Scientist: The target is a YraN family protein from a Cloacimonadota bacterium: MINTVAKGTRKEKACADELEERGYITRKSIRVKYQKVDFFGFDVMALAKDGSHMLFVQVKSNRCDMKTRDAIKKLKLPPSIKKEIWIWKDRKYFIKEYYS

The starting antibody Fv, numbered sequentially along each chain, is: VH: EVQLQESGPSLVKPSQTLSLTCSVTGDSVTSGEWSWIRKFPGNKLEYMGYINAFGDTLYHPSLKSRISITRDTSKNQYYLQLNSVTTEDTATYYCASINQNVWGAGTTVTVSS VL: DIVLTQSPATLSVTPGDSVSLSCRASQSIFNNLHWYQQKSHESPRLLIKYAKKRESGIPSRFSGSGSGTDFTLSINSVETEDFGMYFCQQDYPESWTFGGGTKLEIK

In silico complex, binder last:
């Protein structure tokens, strides 16, 4: 395991860890050398281990504005890719919003 | 620690509006997701809907035409309004924060003439 | 809407028996299945989240299994405080529904 995990936020790690415990394989958006690698603007991508679906998750601290919600709602993805916003509250728990 | 307490009338007449209050202590109503759930006679549970930290709501489709969930941040409360009630709305009503695993004690409402 | 069907409706057992309670979803809900206990005059108590993760403070005699459409709550060596109603609940994806419940009662 790499102790030098990119300086992504604790909230992105917490999101990925929770999803992995629930049976997902996750990848986080990171900066690799001089480039940012992301998933259509989402912070965490999760593949269900049974292959049935994927989650694209945007992770926010304490709040999420309506402009962000509207943009995610309008983004058209295949039905097997679910869109979610996870809001990290007080570094203790997530408030989760589901978009299809 | 977070605590929730329901309050409101125990008797409502058919066709009237059922209005309930949930008082939140130990956390701000703007920092969580706050739900209403009811249990019918016969022990059936129904998830009615929620209001999130940003004031957005989601309602059970069967209730969408008559339900409203709102909040008052200065009082640290959130509310249920259910319009045009019938005897089939007789139930014990719970406020809850599901993701924090916190439930109120419940309040029984009877709809009867 | 996703329908959760619990069986049996009533399960009569003697303390010390081991039991399994079934919850079947009308379509796949992945692992988004949670188990609650409700005793008379109490609010629901979360036992198991995401099919198999025991909530803090819940005795180890409770366990959950399954994914997709078929889920099971197991109670090894039922104790007298375990009698009451058991509900499954799903939250996948934007629909929250409860099963009809299983009553666990003393034989």
């Amino acid at each position: 395991m790499i102790n030098t995990v990119a300086k992504g936020t604790r909230k992105e790690k917490a999101c990925a860890d929770e999803l992995e415990e629930r049976g997902y394989i996750t990848r986080k958006s990171i900066r690799v050398k001089y480039q940012k690698v992301d998933f259509f603007g989402f912070d965490v991508m999760a593949l269900a281990k049974d292959g049935s679906h994927m989650l694209f998750v945007q992770v926010k601290s304490n709040r999420c504005d309506m402009k962000t919600r509207d943009a995610i709602k309008k983004l058209k993805l295949p039905p097997s890719i679910k869109k979610e916003i996870w809001i990290w509250k007080d570094r203790k728990y997530f408030i989760k919003e589901y978009y299809s | 620690e977070v605590q929730l307490q329901e309050s409101g009338p125990s008797l409502v007449k058919p066709s009237q509006t059922l209005s309930l209050t949930c008082s939140v202590t130990g956390d701000s109503v703007t920092s969580g997701e706050w739900s209403w759930i009811r249990k019918f006679p016969g022990n059936k549970l129904e998830y009615m809907g929620y209001i999130n930290a940003f004031g957005d709501t989601l309602y059970h489709p069967s209730l969408k035409s008559r339900i409203s969930i709102t909040r008052d941040t200065s009082k640290n409360q959130y509310y249920l309004q259910l319009n045009s009630v019938t005897t089939e709305d007789t139930a014990t009503y719970y406020c809850a924060s599901i993701n924090q695993n916190v439930w109120g004690a419940g309040t029984t409402v009877t709809v009867s003439s | 809407d996703i329908v959760l069907t619990q069986s049996p409706a009533t399960l009569s057992v003697t303390p010390g028996d081991s039991v399994s309670l079934s919850c079947r979803a009308s379509q796949s809900i992945f692992n988004n299945l949670h188990w609650y206990q409700q005793k008379s005059h109490e609010s629901p108590r979360l036992l198991i989240k995401y099919a198999k993760k025991r909530e803090s403070g819940i005795p180890s005699r409770f366990s959950g299994s399954g994914s997709g459409t078929d889920f099971t709550l197991s109670i090894n060596s039922v104790e007298t405080e375990d009698f009451g109603m058991y509900f499954c609940q799903q939250d996948y994806p934007e629909s929250w529904t409860f099963g009809g419940g299983t009553k666990l009662e003393i034989k």

Colleague: No binder here has been made or tested, so all structures and binding effects are predictions.

Scientist: The first step combines VH F54->K, VL F30->T and VL W96->V. VH F54 rests on target R63, R69 and I87, and VL F30 on target G23, Y24, A48, D50 and H53, while VL W96 has no lasting contact. Is the target predicted to be bound less tightly?

Colleague: Yes, far less tightly, by prediction, and no reliable pose emerges. Removing three aromatic side chains may cost packing, but their effects can't be separated.

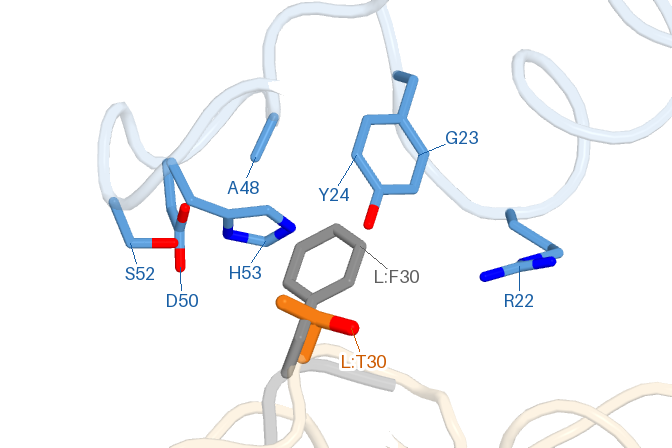
VL F30->T on the earlier pose, near target G23, Y24, A48 and D50, with the old side chain gray, the new one orange and target residues blue. Dashes in these pictures mark polar contacts in a single prediction; the text counts only contacts that most of the models share.

Scientist: Next come VH S31->N, VH G32->F and VL Y50->K. The VH S31 backbone hydrogen-bonds to target Y93, VH G32 grazes target I95, and VL Y50 lies against target R22 and hydrogen-bonds to target K96. How does predicted binding change?

Colleague: Predicted binding erodes badly, leaving no dependable pose. A bulky ring replacing glycine, or a lysine beside positive target residues, could be responsible.

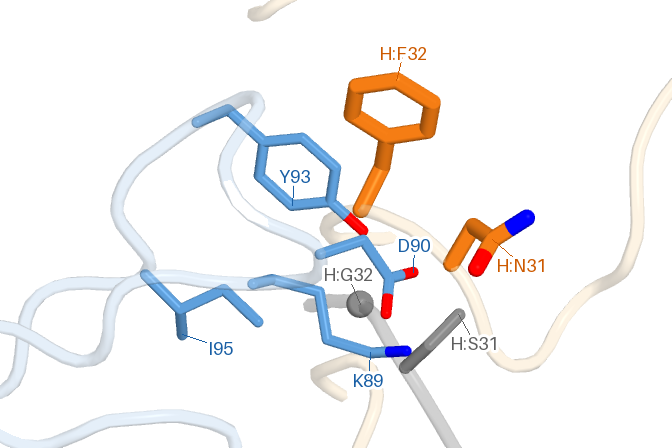
VH S31->N and G32->F with target K89, D90, Y93 and I95.

Scientist: What do VH D27->V, VH G32->S and VL Y92->N do to the interaction? VH D27 hydrogen-bonds to target Y93, and VL Y92 brushes target H53 and K82.

Colleague: They are predicted to loosen it, and the pose is uncertain. Valine can't make the aspartate's hydrogen bond, which may contribute. The starting sequence remains the working design.

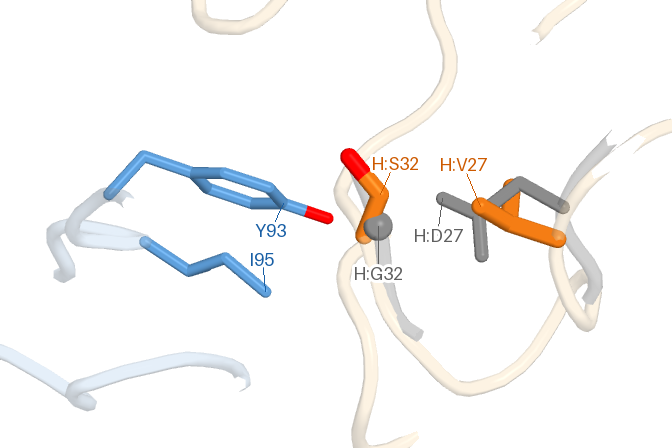
VH D27->V and G32->S on the earlier pose, with target Y93 and I95.

Scientist: Consider VL F30->L alone, in CDR-L1, where the ring meets the target patch around Y24. Does it raise, lower or preserve modelled binding?

Colleague: It raises predicted binding greatly and enters the working design. Leucine keeps target G23, Y24, A48 and D50 but gives up H53. VL S28 gains a hydrogen bond to target D50, and VL N31 shifts one from the backbone of target R22 to that of E21. A smaller hydrophobic side chain probably lets the loop settle better.

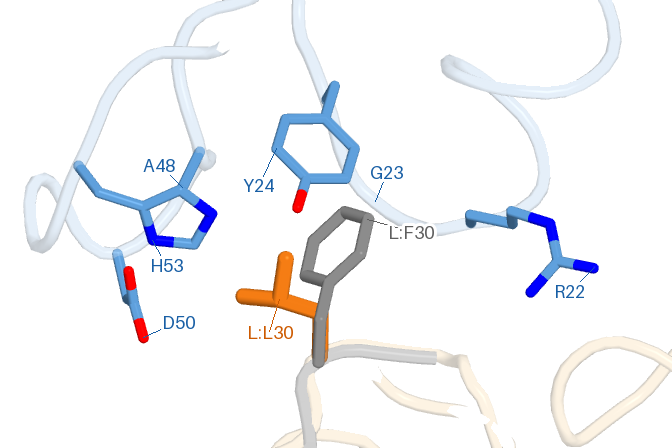
VL F30->L with target G23, Y24, A48, D50 and H53, the old binder overlaid on the new pose.

Scientist: VL D91, in CDR-L3, forms a salt bridge with target R22. Would VL D91->E be expected to strengthen the grip?

Colleague: No, the predicted grip weakens. The bridge survives, but the longer side chain brings its negative charge near target E18. That repulsion may outweigh new contacts elsewhere.

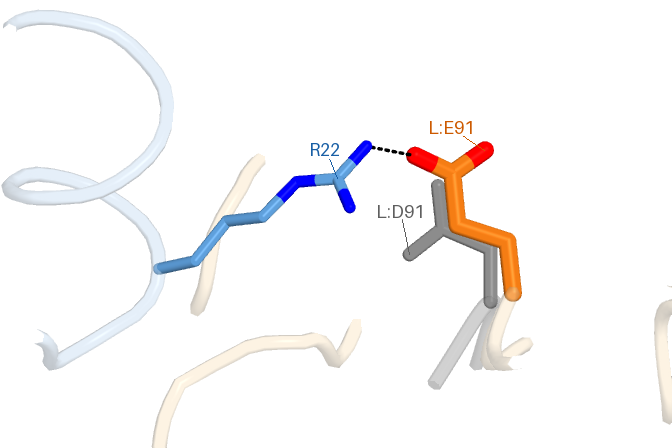
VL D91->E with target R22.

Scientist: VH F54, in CDR-H2, now lies against target R63, I87 and I95. Is the target expected to be held less tightly after VH F54->S?

Colleague: No, about equally tightly in the prediction. The pose shifts, serine meets target M66 and R69, and VH E33 and Y50 pick up packing on target I95 and Y98, respectively. Those gains may offset losing the ring. The working design keeps phenylalanine.

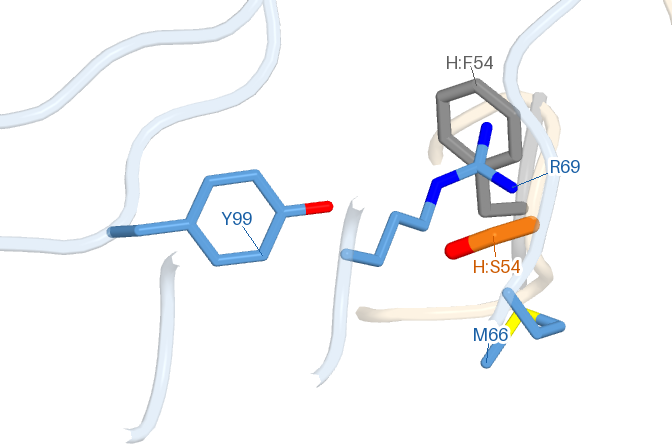
VH F54->S with target M66, R69 and Y99, the old binder overlaid on the new pose.

Scientist: How do VH S31->N, VL S28->G and VL K53->G change computed binding? VH S31 has its backbone bond to target Y93, VL S28 bonds to target D50, and VL K53 only skims target E21.

Colleague: They erode predicted binding. VH N31 hydrogen-bonds to target R69 in a shifted pose, but VL G28 loses the D50 bond, and VH F54 leaves target R63 and I87. Either loss could matter.

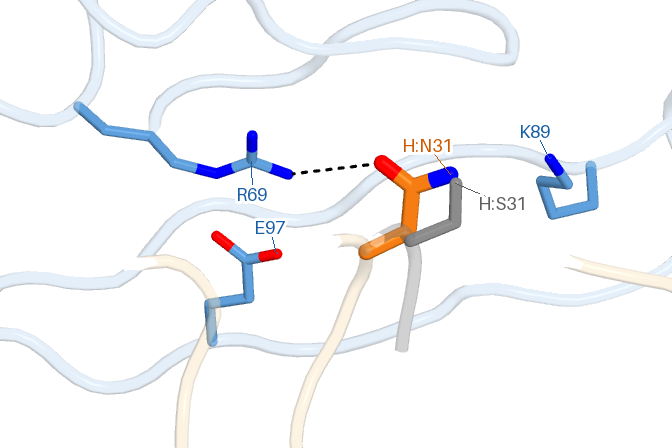
VH S31->N with target R69, K89 and E97, the old binder overlaid on the new pose.

Scientist: What does VL D91->H, replacing the salt-bridge partner of target R22, do to the interaction?

Colleague: It loosens the modelled interaction sharply. Histidine, mostly uncharged, makes no stable target contact. Taken with the glutamate result, this suggests the position needs both a negative charge and a short reach.

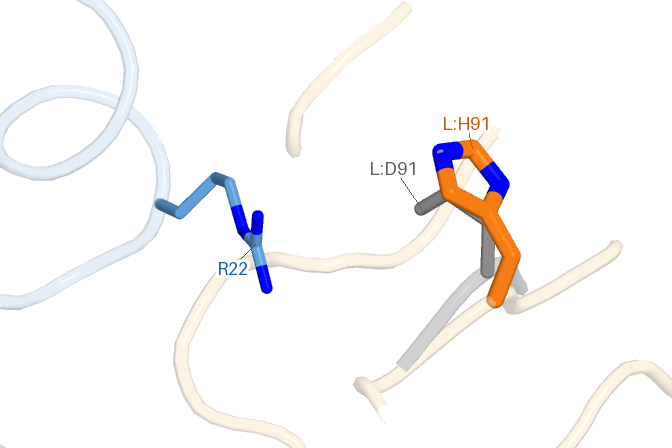
VL D91->H with target R22.

Scientist: VL Y50, in CDR-L2, sits against target E21 and R22. Does VL Y50->E raise, lower or preserve modelled binding?

Colleague: It lowers it, in the prediction. Glutamate keeps those contacts and adds a salt bridge to target R22, but it also approaches target E18. Acidic neighbors on this helix, and the loss of the ring's broad surface, probably cost more than the bridge returns.

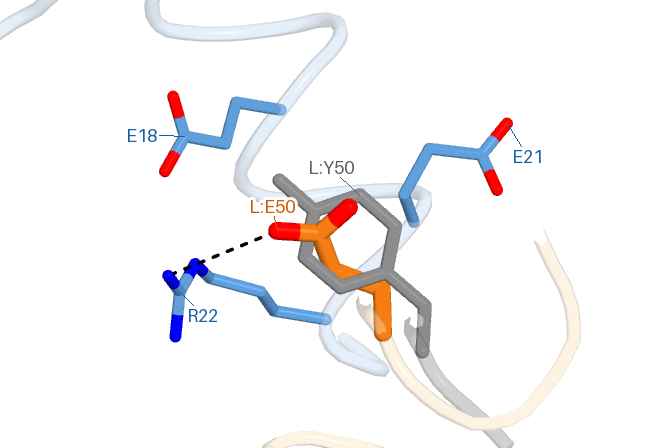
VL Y50->E with target E18, E21 and R22.

Scientist: Would VH S31->F, VL S28->N and VL N31->R strengthen the predicted grip? The serines bond to target Y93 and D50, respectively, and VL N31 to the backbone of target E21 and R22.

Colleague: No, the computed grip is much weaker. VL N28 keeps the D50 bond, and VL R31 adds one to the target E20 backbone but nears positive target K49. The pose shifts, with VH F31 on target R63 and VH F54 off it. Repulsion and displacement may both contribute.

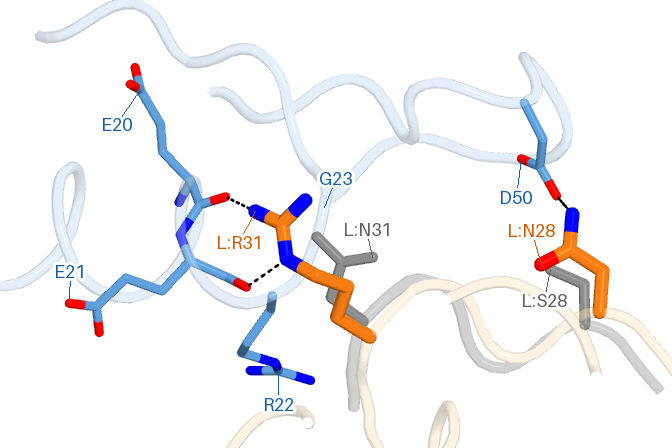
VL N31->R and S28->N with target E20, E21, R22, G23 and D50.

Scientist: Is the target predicted to be bound less tightly after VH D27->E, VH G32->S and VL N31->R? Both VH residues now just brush target Y93, G32 also target I95, and VL N31 holds the target backbone as before.

Colleague: Yes, less tightly, as modelled. The new VH side chains make only glancing contact, and VL R31 again reaches target E20 while approaching K49. The pose moves, and VH S31 loses target Y93. No single substitution can be blamed.

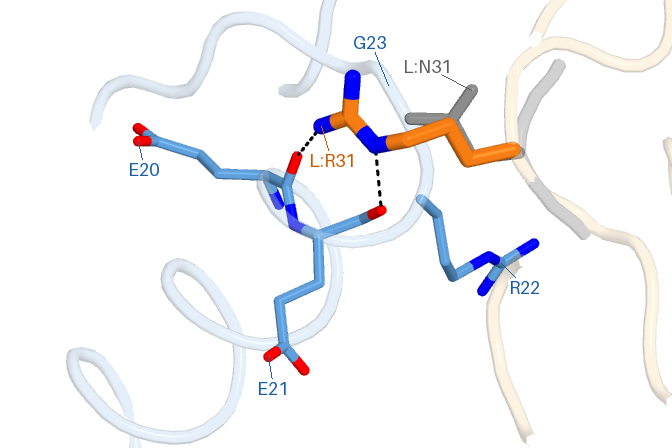
VL N31->R with target E20, E21, R22 and G23.

Scientist: VH N52, in CDR-H2, rests on target I95. How is VH N52->M expected to change binding?

Colleague: Predicted binding erodes. Methionine lies against target E97 instead, VH F54 loses target R63 and I87, and VH S31 loses its Y93 bond. The longer side chain seems to disturb how its neighbors sit.

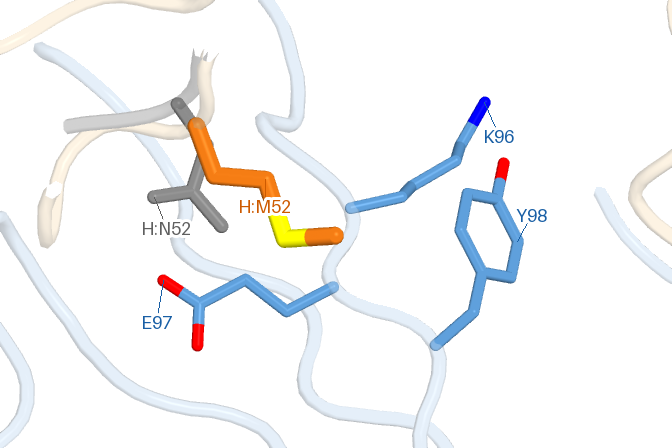
VH N52->M with target K96, E97 and Y98, the old binder overlaid on the new pose.

Scientist: What does VL Y50->W do, given the tyrosine's packing on target E21 and R22?

Colleague: Nothing notable; the predicted interaction holds. Tryptophan covers the same residues and extends to target E18, so either uncharged ring appears to suit this surface. Tyrosine stays in the working design.

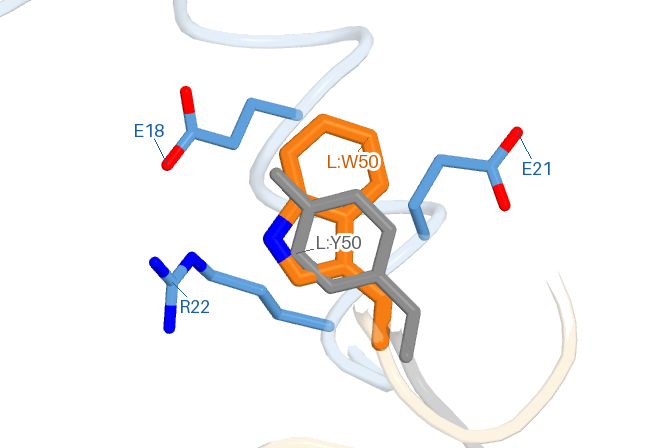
VL Y50->W with target E18, E21 and R22.

Scientist: Consider VL L30->Y, where leucine nestles against target G23, Y24, A48 and D50. Is computed binding raised, lowered or preserved?

Colleague: Lowered greatly, the prediction says. Tyrosine leaves that patch for target H53, the pose shifts, and VL S28 and N31 lose their bonds to target D50 and E21, respectively. As with phenylalanine, a ring seems too bulky here.

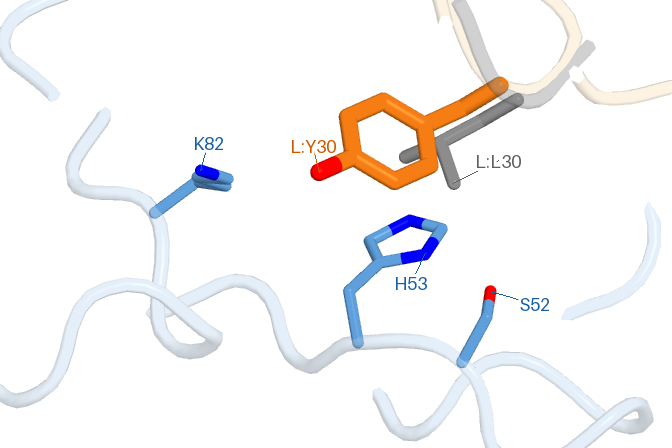
VL L30->Y with target S52, H53 and K82, the old binder overlaid on the new pose.

Scientist: Would VH G32->D, VH L58->R and VH I98->Q strengthen the modelled grip? The glycine grazes target Y93 and I95, and the others have no persistent target contact.

Colleague: Yes, predicted binding strengthens, and all three join the working design. VH D32 packs against target Y93, VH R58 skims target Y98, and VH Q98 has no stable contact. VH D27 gains a salt bridge to target K92, and the VH T30 backbone bonds to target K89, though VH S31 loses its Y93 bond. CDR-H1 may be better seated, but no substitution can take individual credit.

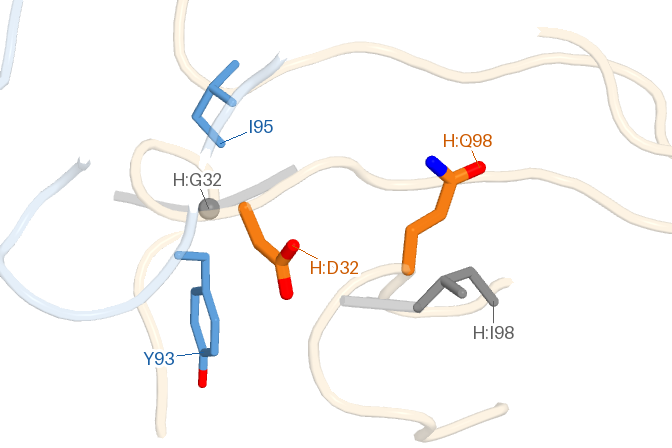
VH G32->D and I98->Q with target Y93 and I95.

Scientist: VL L30 still covers target G23, Y24, A48 and D50. Is the target expected to be held less tightly after VL L30->I?

Colleague: Yes, less tightly, by prediction. Isoleucine keeps the rest of the patch but loses target D50. It is the same size as leucine, so branching nearer the backbone probably spoils the fit.

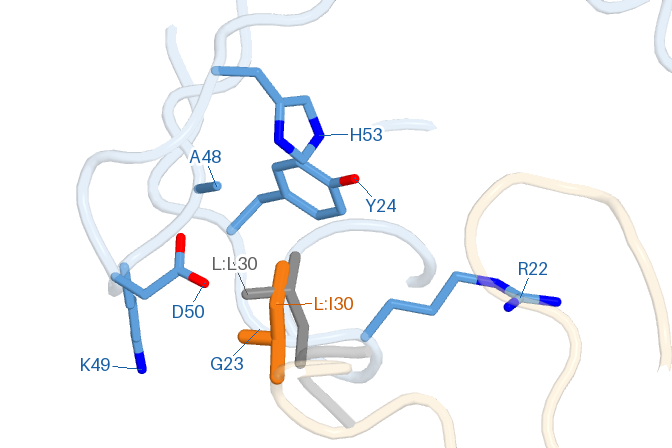
VL L30->I with target G23, Y24, A48 and D50.

Scientist: How do VH F54->S, VL N31->R and VL K53->R change predicted binding? VH F54 now packs against target I87, K89 and I95. VL N31 bonds to the target E21 and R22 backbone and touches G23, and VL K53 forms a salt bridge with target E21.

Colleague: They erode computed binding. The arginines keep those bonds, though VL R31 loses target G23. VH S54 merely brushes target R69 and E97, and CDR-H1 loses its links to target K89, D90 and K92. The ring may matter more in this design, but that isn't isolated.

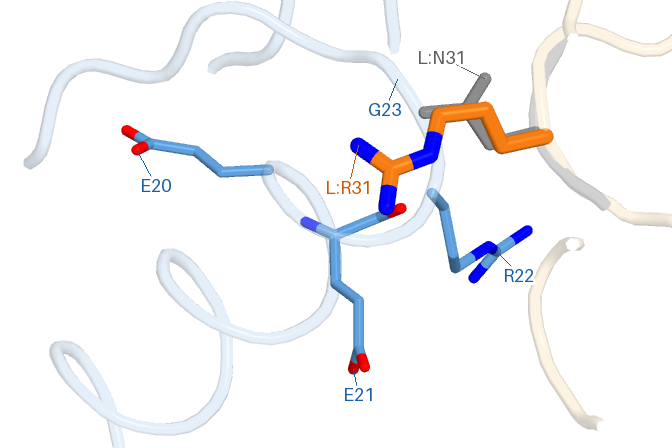
VL N31->R with target E20, E21, R22 and G23.

Scientist: What do VH N52->M, VH F54->S and VL N31->R do together? VH N52 rests on target I95, and the other two sit as just described.

Colleague: They loosen the predicted interaction. VH M52 meets target E97, VH S54 contacts target R69 and E97, and VL R31 nears target K49. The same CDR-H1 links disappear, which probably outweighs new contacts with target Y98.

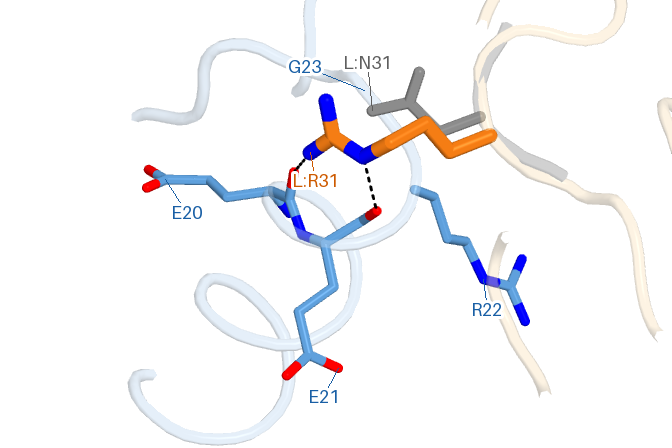
VL N31->R with target E20, E21, R22 and G23.

Scientist: Which design is best overall?

Colleague: The working design with VL F30->L, VH G32->D, VH L58->R and VH I98->Q. It has a confidently modelled interface and is predicted to bind far better than the start: VH: EVQLQESGPSLVKPSQTLSLTCSVTGDSVTSDEWSWIRKFPGNKLEYMGYINAFGDTRYHPSLKSRISITRDTSKNQYYLQLNSVTTEDTATYYCASQNQNVWGAGTTVTVSS VL: DIVLTQSPATLSVTPGDSVSLSCRASQSILNNLHWYQQKSHESPRLLIKYAKKRESGIPSRFSGSGSGTDFTLSINSVETEDFGMYFCQQDYPESWTFGGGTKLEIK

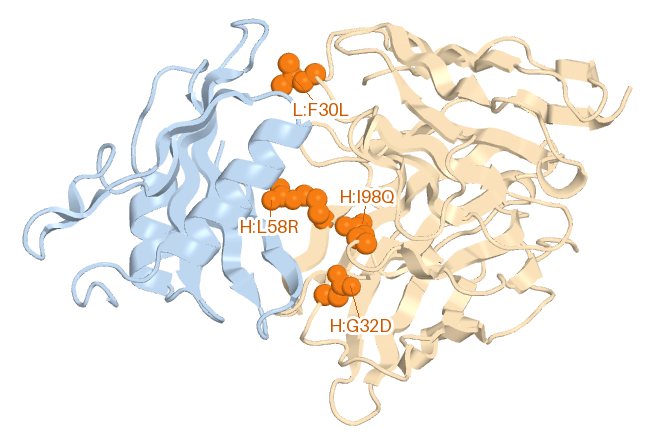
The final complex, with the target pale blue, the binder pale orange and side chains that differ from the start as orange spheres.

Scientist: What does this target want from a binder?

Colleague: The predictions favor leucine at VL 30 against target G23, Y24, A48 and D50, flanked by small hydrogen-bonding residues like VL S28 and N31. Around target R22, they favor aspartate at VL 91 and tyrosine or tryptophan at VL 50, with VL K53 pairing with target E21.

On the VH side, the favored design sets polar CDR-H1 residues, including D27 and D32, along target K89 to Y93. VH N99 and Q100 also meet target Y93, while VH E33, N52 and F54 cover target I95.

The predictions argue against rings or isoleucine at VL 30, histidine at VL 91, glutamates that approach target E18, and methionine at VH 52. Arginine at VL 31 also looks unfavorable, although it appears only alongside other substitutions.